# Fitting a minibinder to a PD(D/E)XK endonuclease domain

How does a small protein hold on to a surface that is part greasy helix and part exposed strand? The helix offers mostly nonpolar side chains, some tiny and some bulky, while the strand offers backbone groups that trade water for hydrogen bonds in a particular geometry. A binder has to accommodate both with one fold. That is the problem posed by this site on a PD(D/E)XK endonuclease domain-containing protein.

Target sequence: MIYHDRGAASELFAASQFAGRGYQVYFPAMTQSKSDFIAEVDGVLKKVQVKTGCRFNPKYPHLLQIRLGGCGRTRYSKGYFDLLVIVKGTRMWVIPTDVVDITQCSMSFATENVSGRKLKVDLTQYEWRTQWPRL

Starting minibinder, 71 residues: MRRRRETIRLRVLRRVDGRLEWSEREVTATPADIDPGAISIGDPDASPREILRALAAHPRFRAQAEAALRS

In silico complex, binder last:
């Protein structure tokens, strides 16, 4: 499996979830744009970046990691995108970038409420609920 | 820098007679946010899988949409 193919599948999975809830989704005309797509949320255009969550430590299956930048890449600047979307299997989390530091190289997340609020980001409050129909 | 809203043309996935179909539509937006020729989707009556199937019919998205449908 090529990492590129998994990332692109996560992007369209996320876009379909937004579109299916009635948010208008816009894909850039060029496939090399800075954001993966734009979602119109309550009349406001939100730049969306989608990342595939990776389990990095099998002892802690509730922790996911994503890479943002660094290590031979340009770091994201503050405000580069508005929503960070993490996909793992059929689960998805939507995180406003005003509550996370997107300029860092990578991030780790708790997907279950197991250890309280000492973690950098607790994903449980940002999980996308698939209850239909929901706007 | 001042942001201006303009009329731009998009390719849009819309429901027509019960089927999702591709068409073109003009919208008012800031070009820095939505570039001309962007592709738009959104339908509160469509399921995510129905949307992915329509995307799989589009040459730009076929491979990625098919992969998403398998996951």

All structures and changes in binding here come from a computational model of the interface, with nothing measured.

In the starting design, the binder's third strand, Ile39 to Ile41, pairs with the target strand at Val25 and Phe27. The loop before it lies against target Tyr26, Pro28, Ala29 and Leu45, and two binder helices cover the target helix from Ala8 to Ala19. Each variant is built on, and compared with, the best design so far, called the template.

## I34V

Binder Ile34 sits in the loop, touching target Tyr26 and Leu45. With valine there, the modelled interface deteriorates. Val34 still meets Tyr26 but loses Leu45, which suggests that isoleucine's extra carbon is needed to span the two.

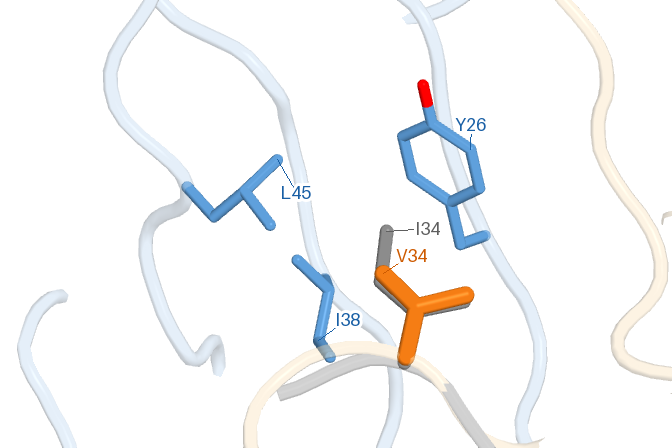
I34V beside target Tyr26, Ile38 and Leu45, with the old side chain in gray, the new one in orange and target residues in blue. Here and below, any dashes link polar atoms that lie close in one sampled model; the text counts only contacts that most of the models share.

## A68V

Ala68, on the binder's second helix, rests against target Ala9. Changing it to valine is predicted to be helpful. Val68 keeps Ala9 and also reaches target Phe13, probably covering nonpolar surface that a lone methyl group leaves open. A68V joins the template.

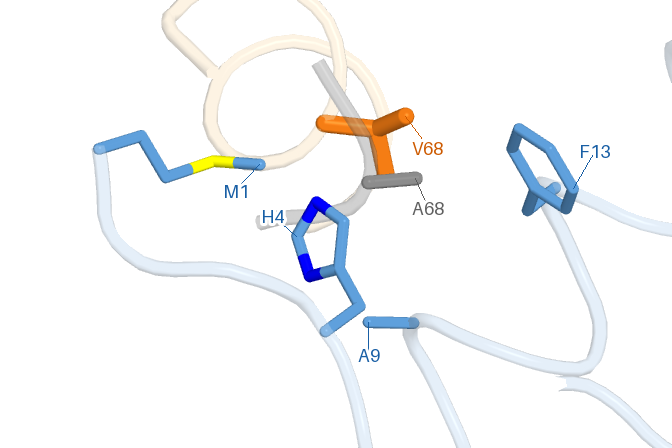
A68V with target Met1, His4, Ala9 and Phe13.

## I34Y/D43F/I51Q

In the binder, Ile34 touches target Tyr26 and Leu45, loop residue Asp43 makes a backbone hydrogen bond with target Ala19, and Ile51 in the first helix lies on target Ser16 and Ala19. Replacing all three is predicted to be harmful.

Tyr34 swaps Leu45 for target Ile38, Phe43 loses the backbone bond and only grazes target Gln24, and Gln51 gives up Ser16 while hydrogen bonding to the Ala19 backbone. Binder Asp33 and Asp35 also lose contacts. Gains elsewhere apparently fail to compensate, though no single substitution can be blamed.

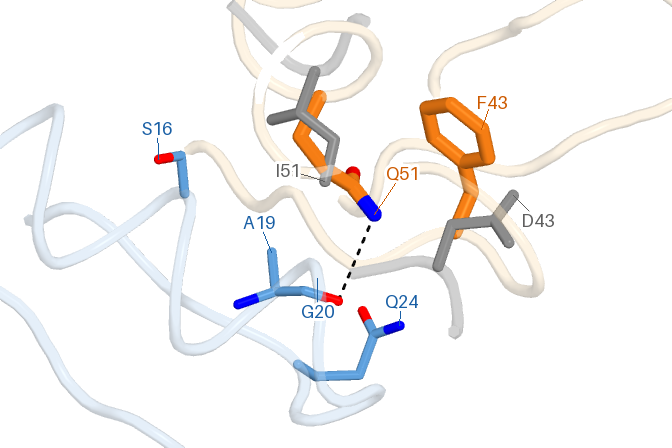
I51Q and D43F with target Ser16, Ala19, Gly20 and Gln24.

## T30D

Binder Thr30 is a loop residue with no lasting contact with the target. When it becomes aspartate, the modelled interface improves. Asp30 makes no stable contact either, so the contacts do not explain the gain; an effect on loop shape or overall charge is possible. The template takes on T30D.

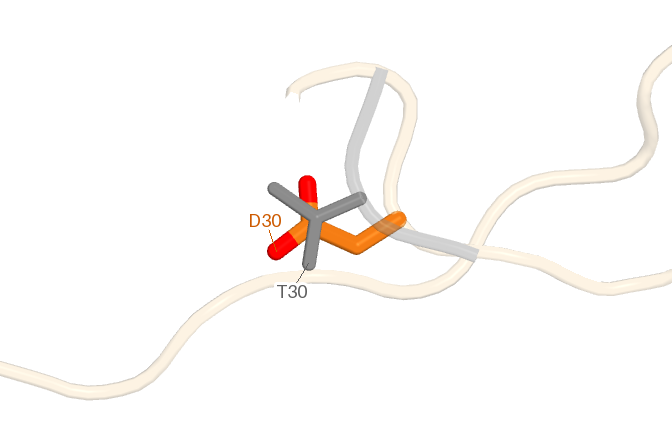
T30D, with no target residue near enough to be drawn.

## R49W

From the binder's first helix, Arg49 hydrogen bonds to the backbone of target Pro133 and leans on Leu135. Tryptophan in its place proves harmful in the prediction. Trp49 lies against target Trp132 and Pro133, but both original interactions are gone. A flexible hydrogen bond donor seems to suit the target's tail better than a rigid ring.

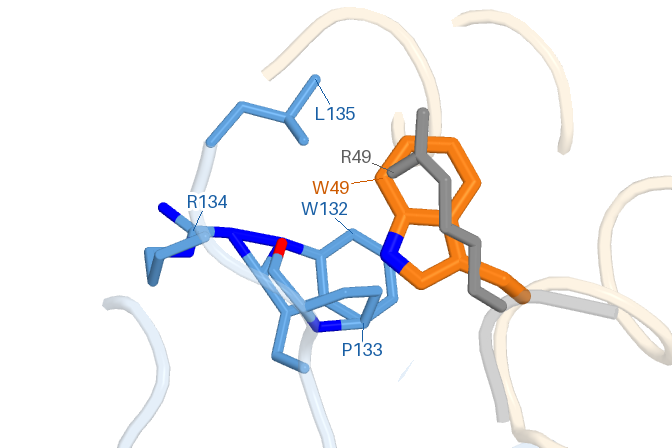
R49W with target Trp132, Pro133, Arg134 and Leu135.

## D33K/I34F/A38P

These substitutions all fall in the binder loop, where Asp33 touches target Leu45, Ile34 touches Tyr26 and Leu45, and Ala38 brushes Phe27 and Ala29. The modelled interface deteriorates sharply. The variant cannot be placed reliably on the target, so there are no new contacts to read. A reversed charge, a bulky ring and a constrained backbone arrive together, and any of them might upset the loop.

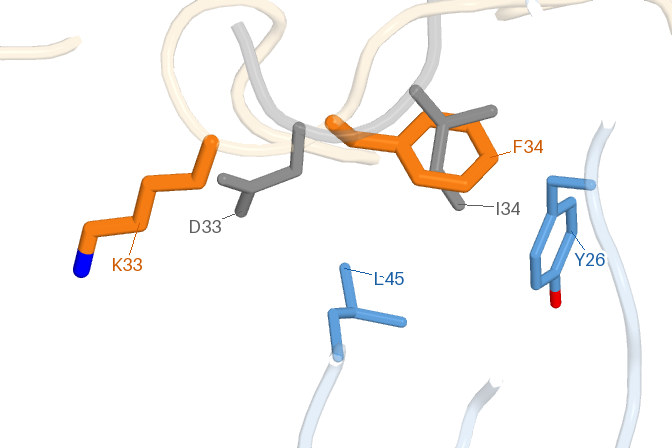
I34F and D33K near target Tyr26 and Leu45, with the variant laid onto the template's pose.

## V68F

Binder Val68 covers target Ala9 and Phe13. Enlarging it to phenylalanine is predicted to be very harmful. Phe68 keeps both partners and adds target Trp132, while the backbone hydrogen bond to target Gln24 moves from binder Ile41 to Gly42. The ring may be too large to fit without shifting the binder, even though it touches more of the target.

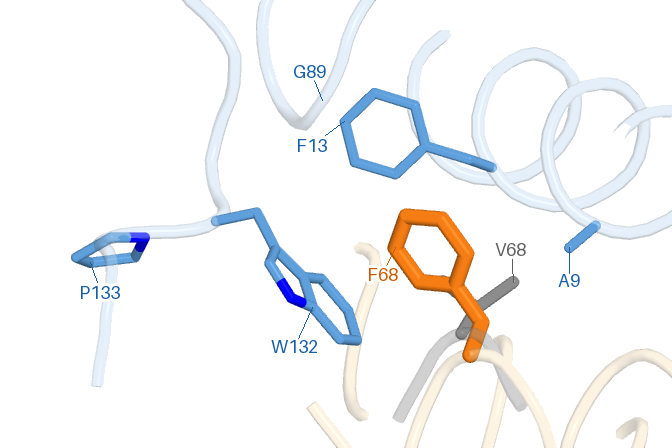
V68F with target Ala9, Phe13, Gly89, Trp132 and Pro133.

## I41V

Ile41, on the binder's pairing strand, nestles among target Ala15, Ala19, Val25 and Phe27, and its backbone bonds to Gln24 and Val25. Trimming it to valine is predicted to be harmless. Val41 loses Ala15 and Phe27 but retains the rest, including both hydrogen bonds, which may be what matters most here. With no gain, the template keeps isoleucine.

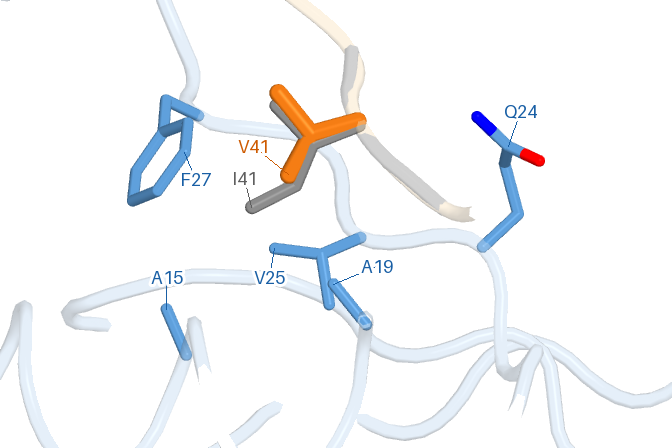
I41V among target Ala15, Ala19, Gln24, Val25 and Phe27.

## A65M

Ala65, in the binder's second helix, only just reaches target Leu12. With methionine, the modelled interface deteriorates severely, and no dependable binding arrangement emerges. Alanine's light contact may reflect a tight space, where a long side chain would disturb either the interface or the binder's own fold.

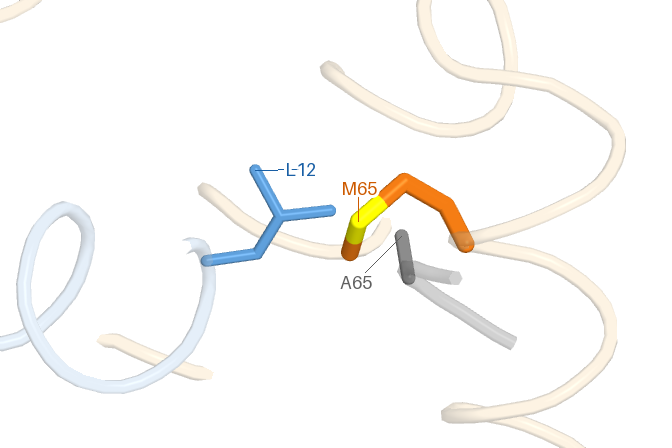
A65M beside target Leu12.

## D33L

Binder Asp33 lies against target Leu45. Leucine here leaves the modelled interface about as good as before. Leu33 touches Leu45 and also target Lys47, but the greasier pairing brings no benefit, perhaps because this spot stays partly exposed to water. Asp33 remains in the template.

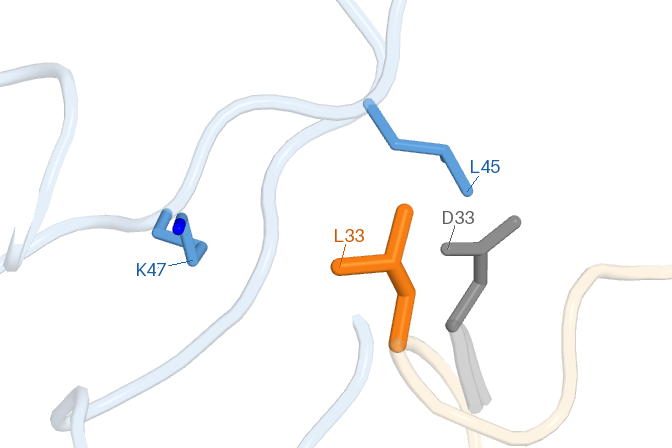
D33L with target Leu45 and Lys47.

## A38V

Just ahead of the pairing strand, binder Ala38 skims target Phe27 and Ala29. The prediction finds valine strongly harmful. Val38 presses on target Tyr26, Phe27 and Pro28, but binder Ile34 loses Tyr26, and binder Asp35 loses Pro28 and its hydrogen bond to the Ala29 backbone. The added bulk appears to lever the loop away.

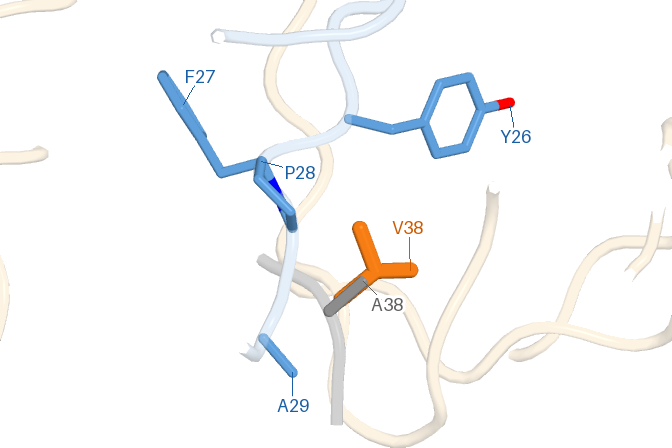
A38V with target Tyr26, Phe27, Pro28 and Ala29.

## R49Y

Binder Arg49, with its bond to the target Pro133 backbone and its contact with Leu135, now becomes tyrosine. The modelled interface deteriorates. Tyr49 simply rests on Pro133. Like tryptophan, it could in principle donate a hydrogen bond but makes none to the target, so arginine's reach and flexibility are probably what count.

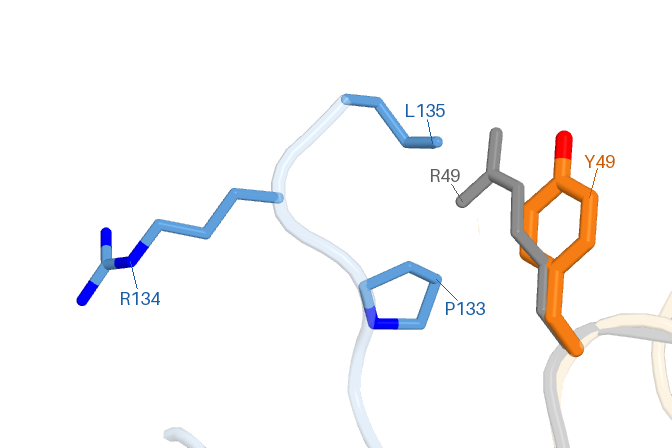
R49Y with target Pro133, Arg134 and Leu135.

## A38D

Aspartate replaces binder Ala38, the light contact with target Phe27 and Ala29. This is predicted to do considerable harm. Asp38 hardly meets Phe27, and binder Asp35 lets go of target Pro28 and Ala29, hydrogen bond included. Since nonpolar valine and charged aspartate both dislodge Asp35, size is a likely common cause.

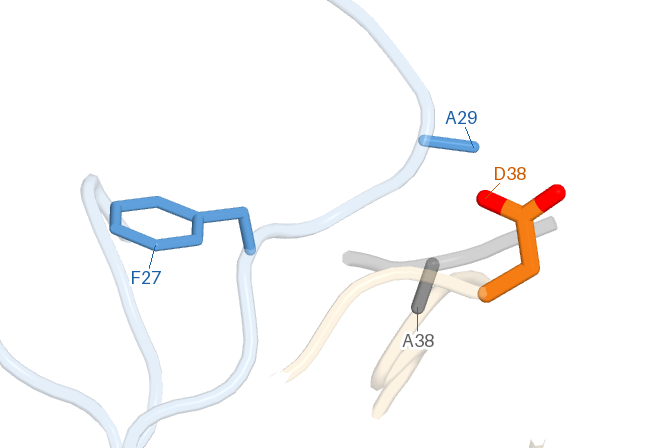
A38D with target Phe27 and Ala29.

## L10Q

Leu10, on the binder's first strand, contacts target Tyr26. Glutamine makes the modelled interface deteriorate markedly. Gln10 still touches Tyr26 and binder Pro48 gains target Gly20, but two hydrogen bonds disappear: binder Ser40 to the target Val25 backbone, and binder Asp43 to target Ala19. Leucine may help hold the pairing strand in position through nonpolar packing that an amide cannot match.

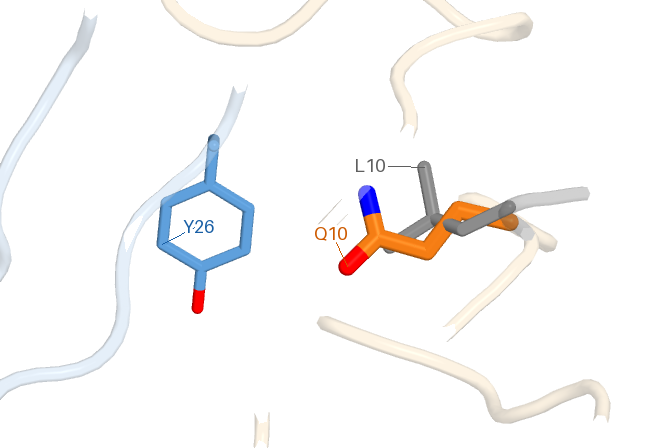
L10Q beside target Tyr26.

## R25E/A63E/Q64A

Binder Arg25, in the second strand, and Ala63, in the second helix, have no persistent target contacts, while Gln64 lies on target Ala8 and Leu12. Together, the three substitutions are predicted to be helpful, and all enter the template.

Neither glutamate settles against the target, and Ala64 keeps the same partners. Alanine may suit that nonpolar patch and stabilize the helix, or the more negative charge may help. The contacts leave this open, and the credit cannot be divided.

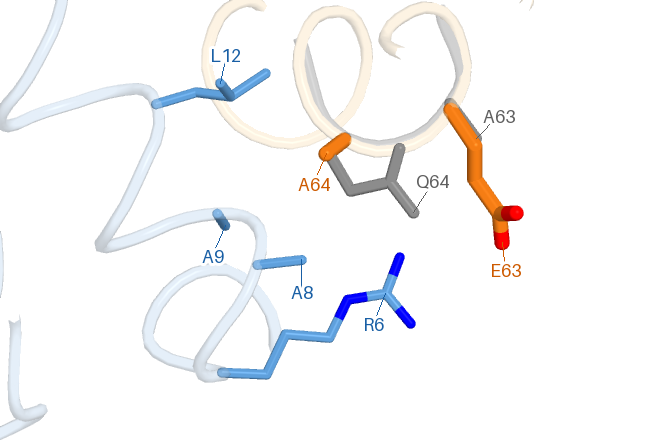
Q64A and A63E with target Arg6, Ala8, Ala9 and Leu12.

## D33E/P36R/A67S

In the binder loop, Asp33 touches target Leu45 and Pro36 grazes Ala29; Ala67, in the second helix, has no regular target partner. The combination is harmless in the model, and the template stays as it is.

Glu33 and Arg36 keep the old contacts, and Ser67 brushes target Ala9. Binder Asp35 loses its packing on target Ala29 and a hydrogen bond to the Met30 backbone, and binder Ile41 loses target Ala15. These may be marginal interactions, or small effects may cancel.

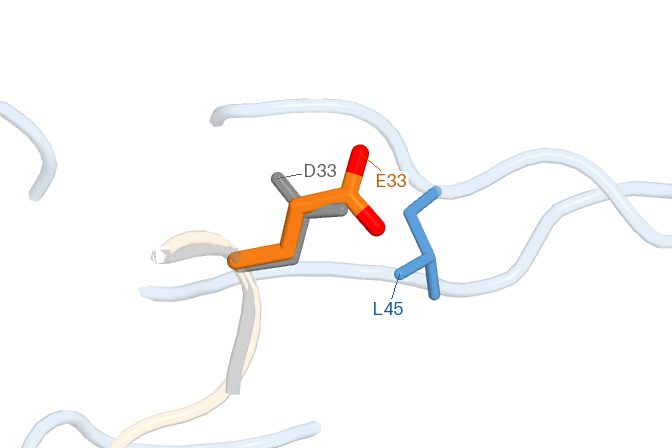
D33E beside target Leu45.

## I39T/A67L/V68E

Binder Ile39 both packs against target Phe27 and pairs with its backbone. Binder Ala67 stays clear of the target, while Val68 now touches target Ala9, Phe13 and Trp132. With all three replaced, the modelled interface deteriorates.

Thr39 preserves both interactions and Leu67 reaches Ala9. Glu68 forms a salt bridge with target Arg6 and keeps Phe13, but loses Ala9 and Trp132. Putting polar groups beside two aromatic rings may cost more than the salt bridge returns, although the individual effects are not separable.

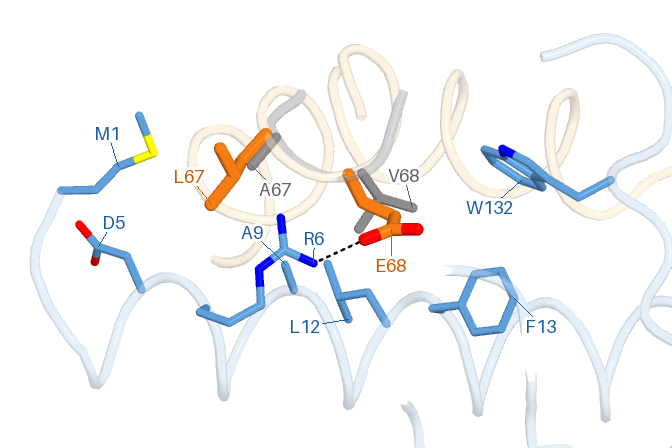
V68E and A67L with target Met1, Asp5, Arg6, Ala9, Leu12, Phe13 and Trp132.

## R25E/T30D/A63E/Q64A/A68V

The best design overall carries these five substitutions. Its interface is modelled with confidence and is predicted to be much better than that of the starting design.

Final sequence: MRRRRETIRLRVLRRVDGRLEWSEEEVTADPADIDPGAISIGDPDASPREILRALAAHPRFREAAEAVLRS

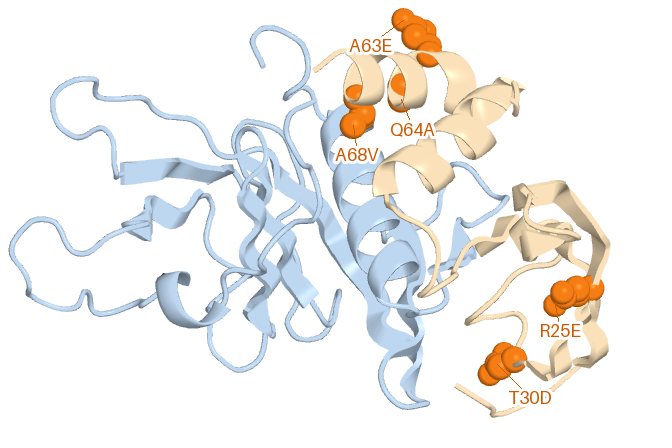
The whole final complex, with the target in pale blue, the binder in pale orange and the side chains that differ from the start as orange spheres.

## What this target wants

The predictions favor a binder that keeps its backbone pairing, through positions 39 to 41, with target Val25 and Phe27. Isoleucine or valine serves at binder position 41, and leucine at 10 appears to support the pairing. In the adjoining binder loop, they favor isoleucine at 34 to span target Tyr26 and Leu45, and a small alanine at 38 so that Asp35 can reach the target backbone at Ala29. Position 33 is more forgiving.

Over the target helix, the modelled interface rests on nonpolar side chains: binder Pro48, Ile51, Leu52, Phe61, Ala64 and Val68. A medium-sized valine at 68 does better than alanine or phenylalanine, and arginine at 49 is preferred for its bond to the backbone of target Pro133. Acidic residues at binder positions 25, 30 and 63 accompany predicted gains without steady contacts, though only Asp30 is tested alone.

The changes to avoid, by these predictions, are added bulk at binder positions 38 and 65, aromatic rings at 49 and 68, a shorter side chain at 34 and glutamine at 10. A new contact tends to be a poor trade when it comes at the expense of hydrogen bonds to the target's backbone.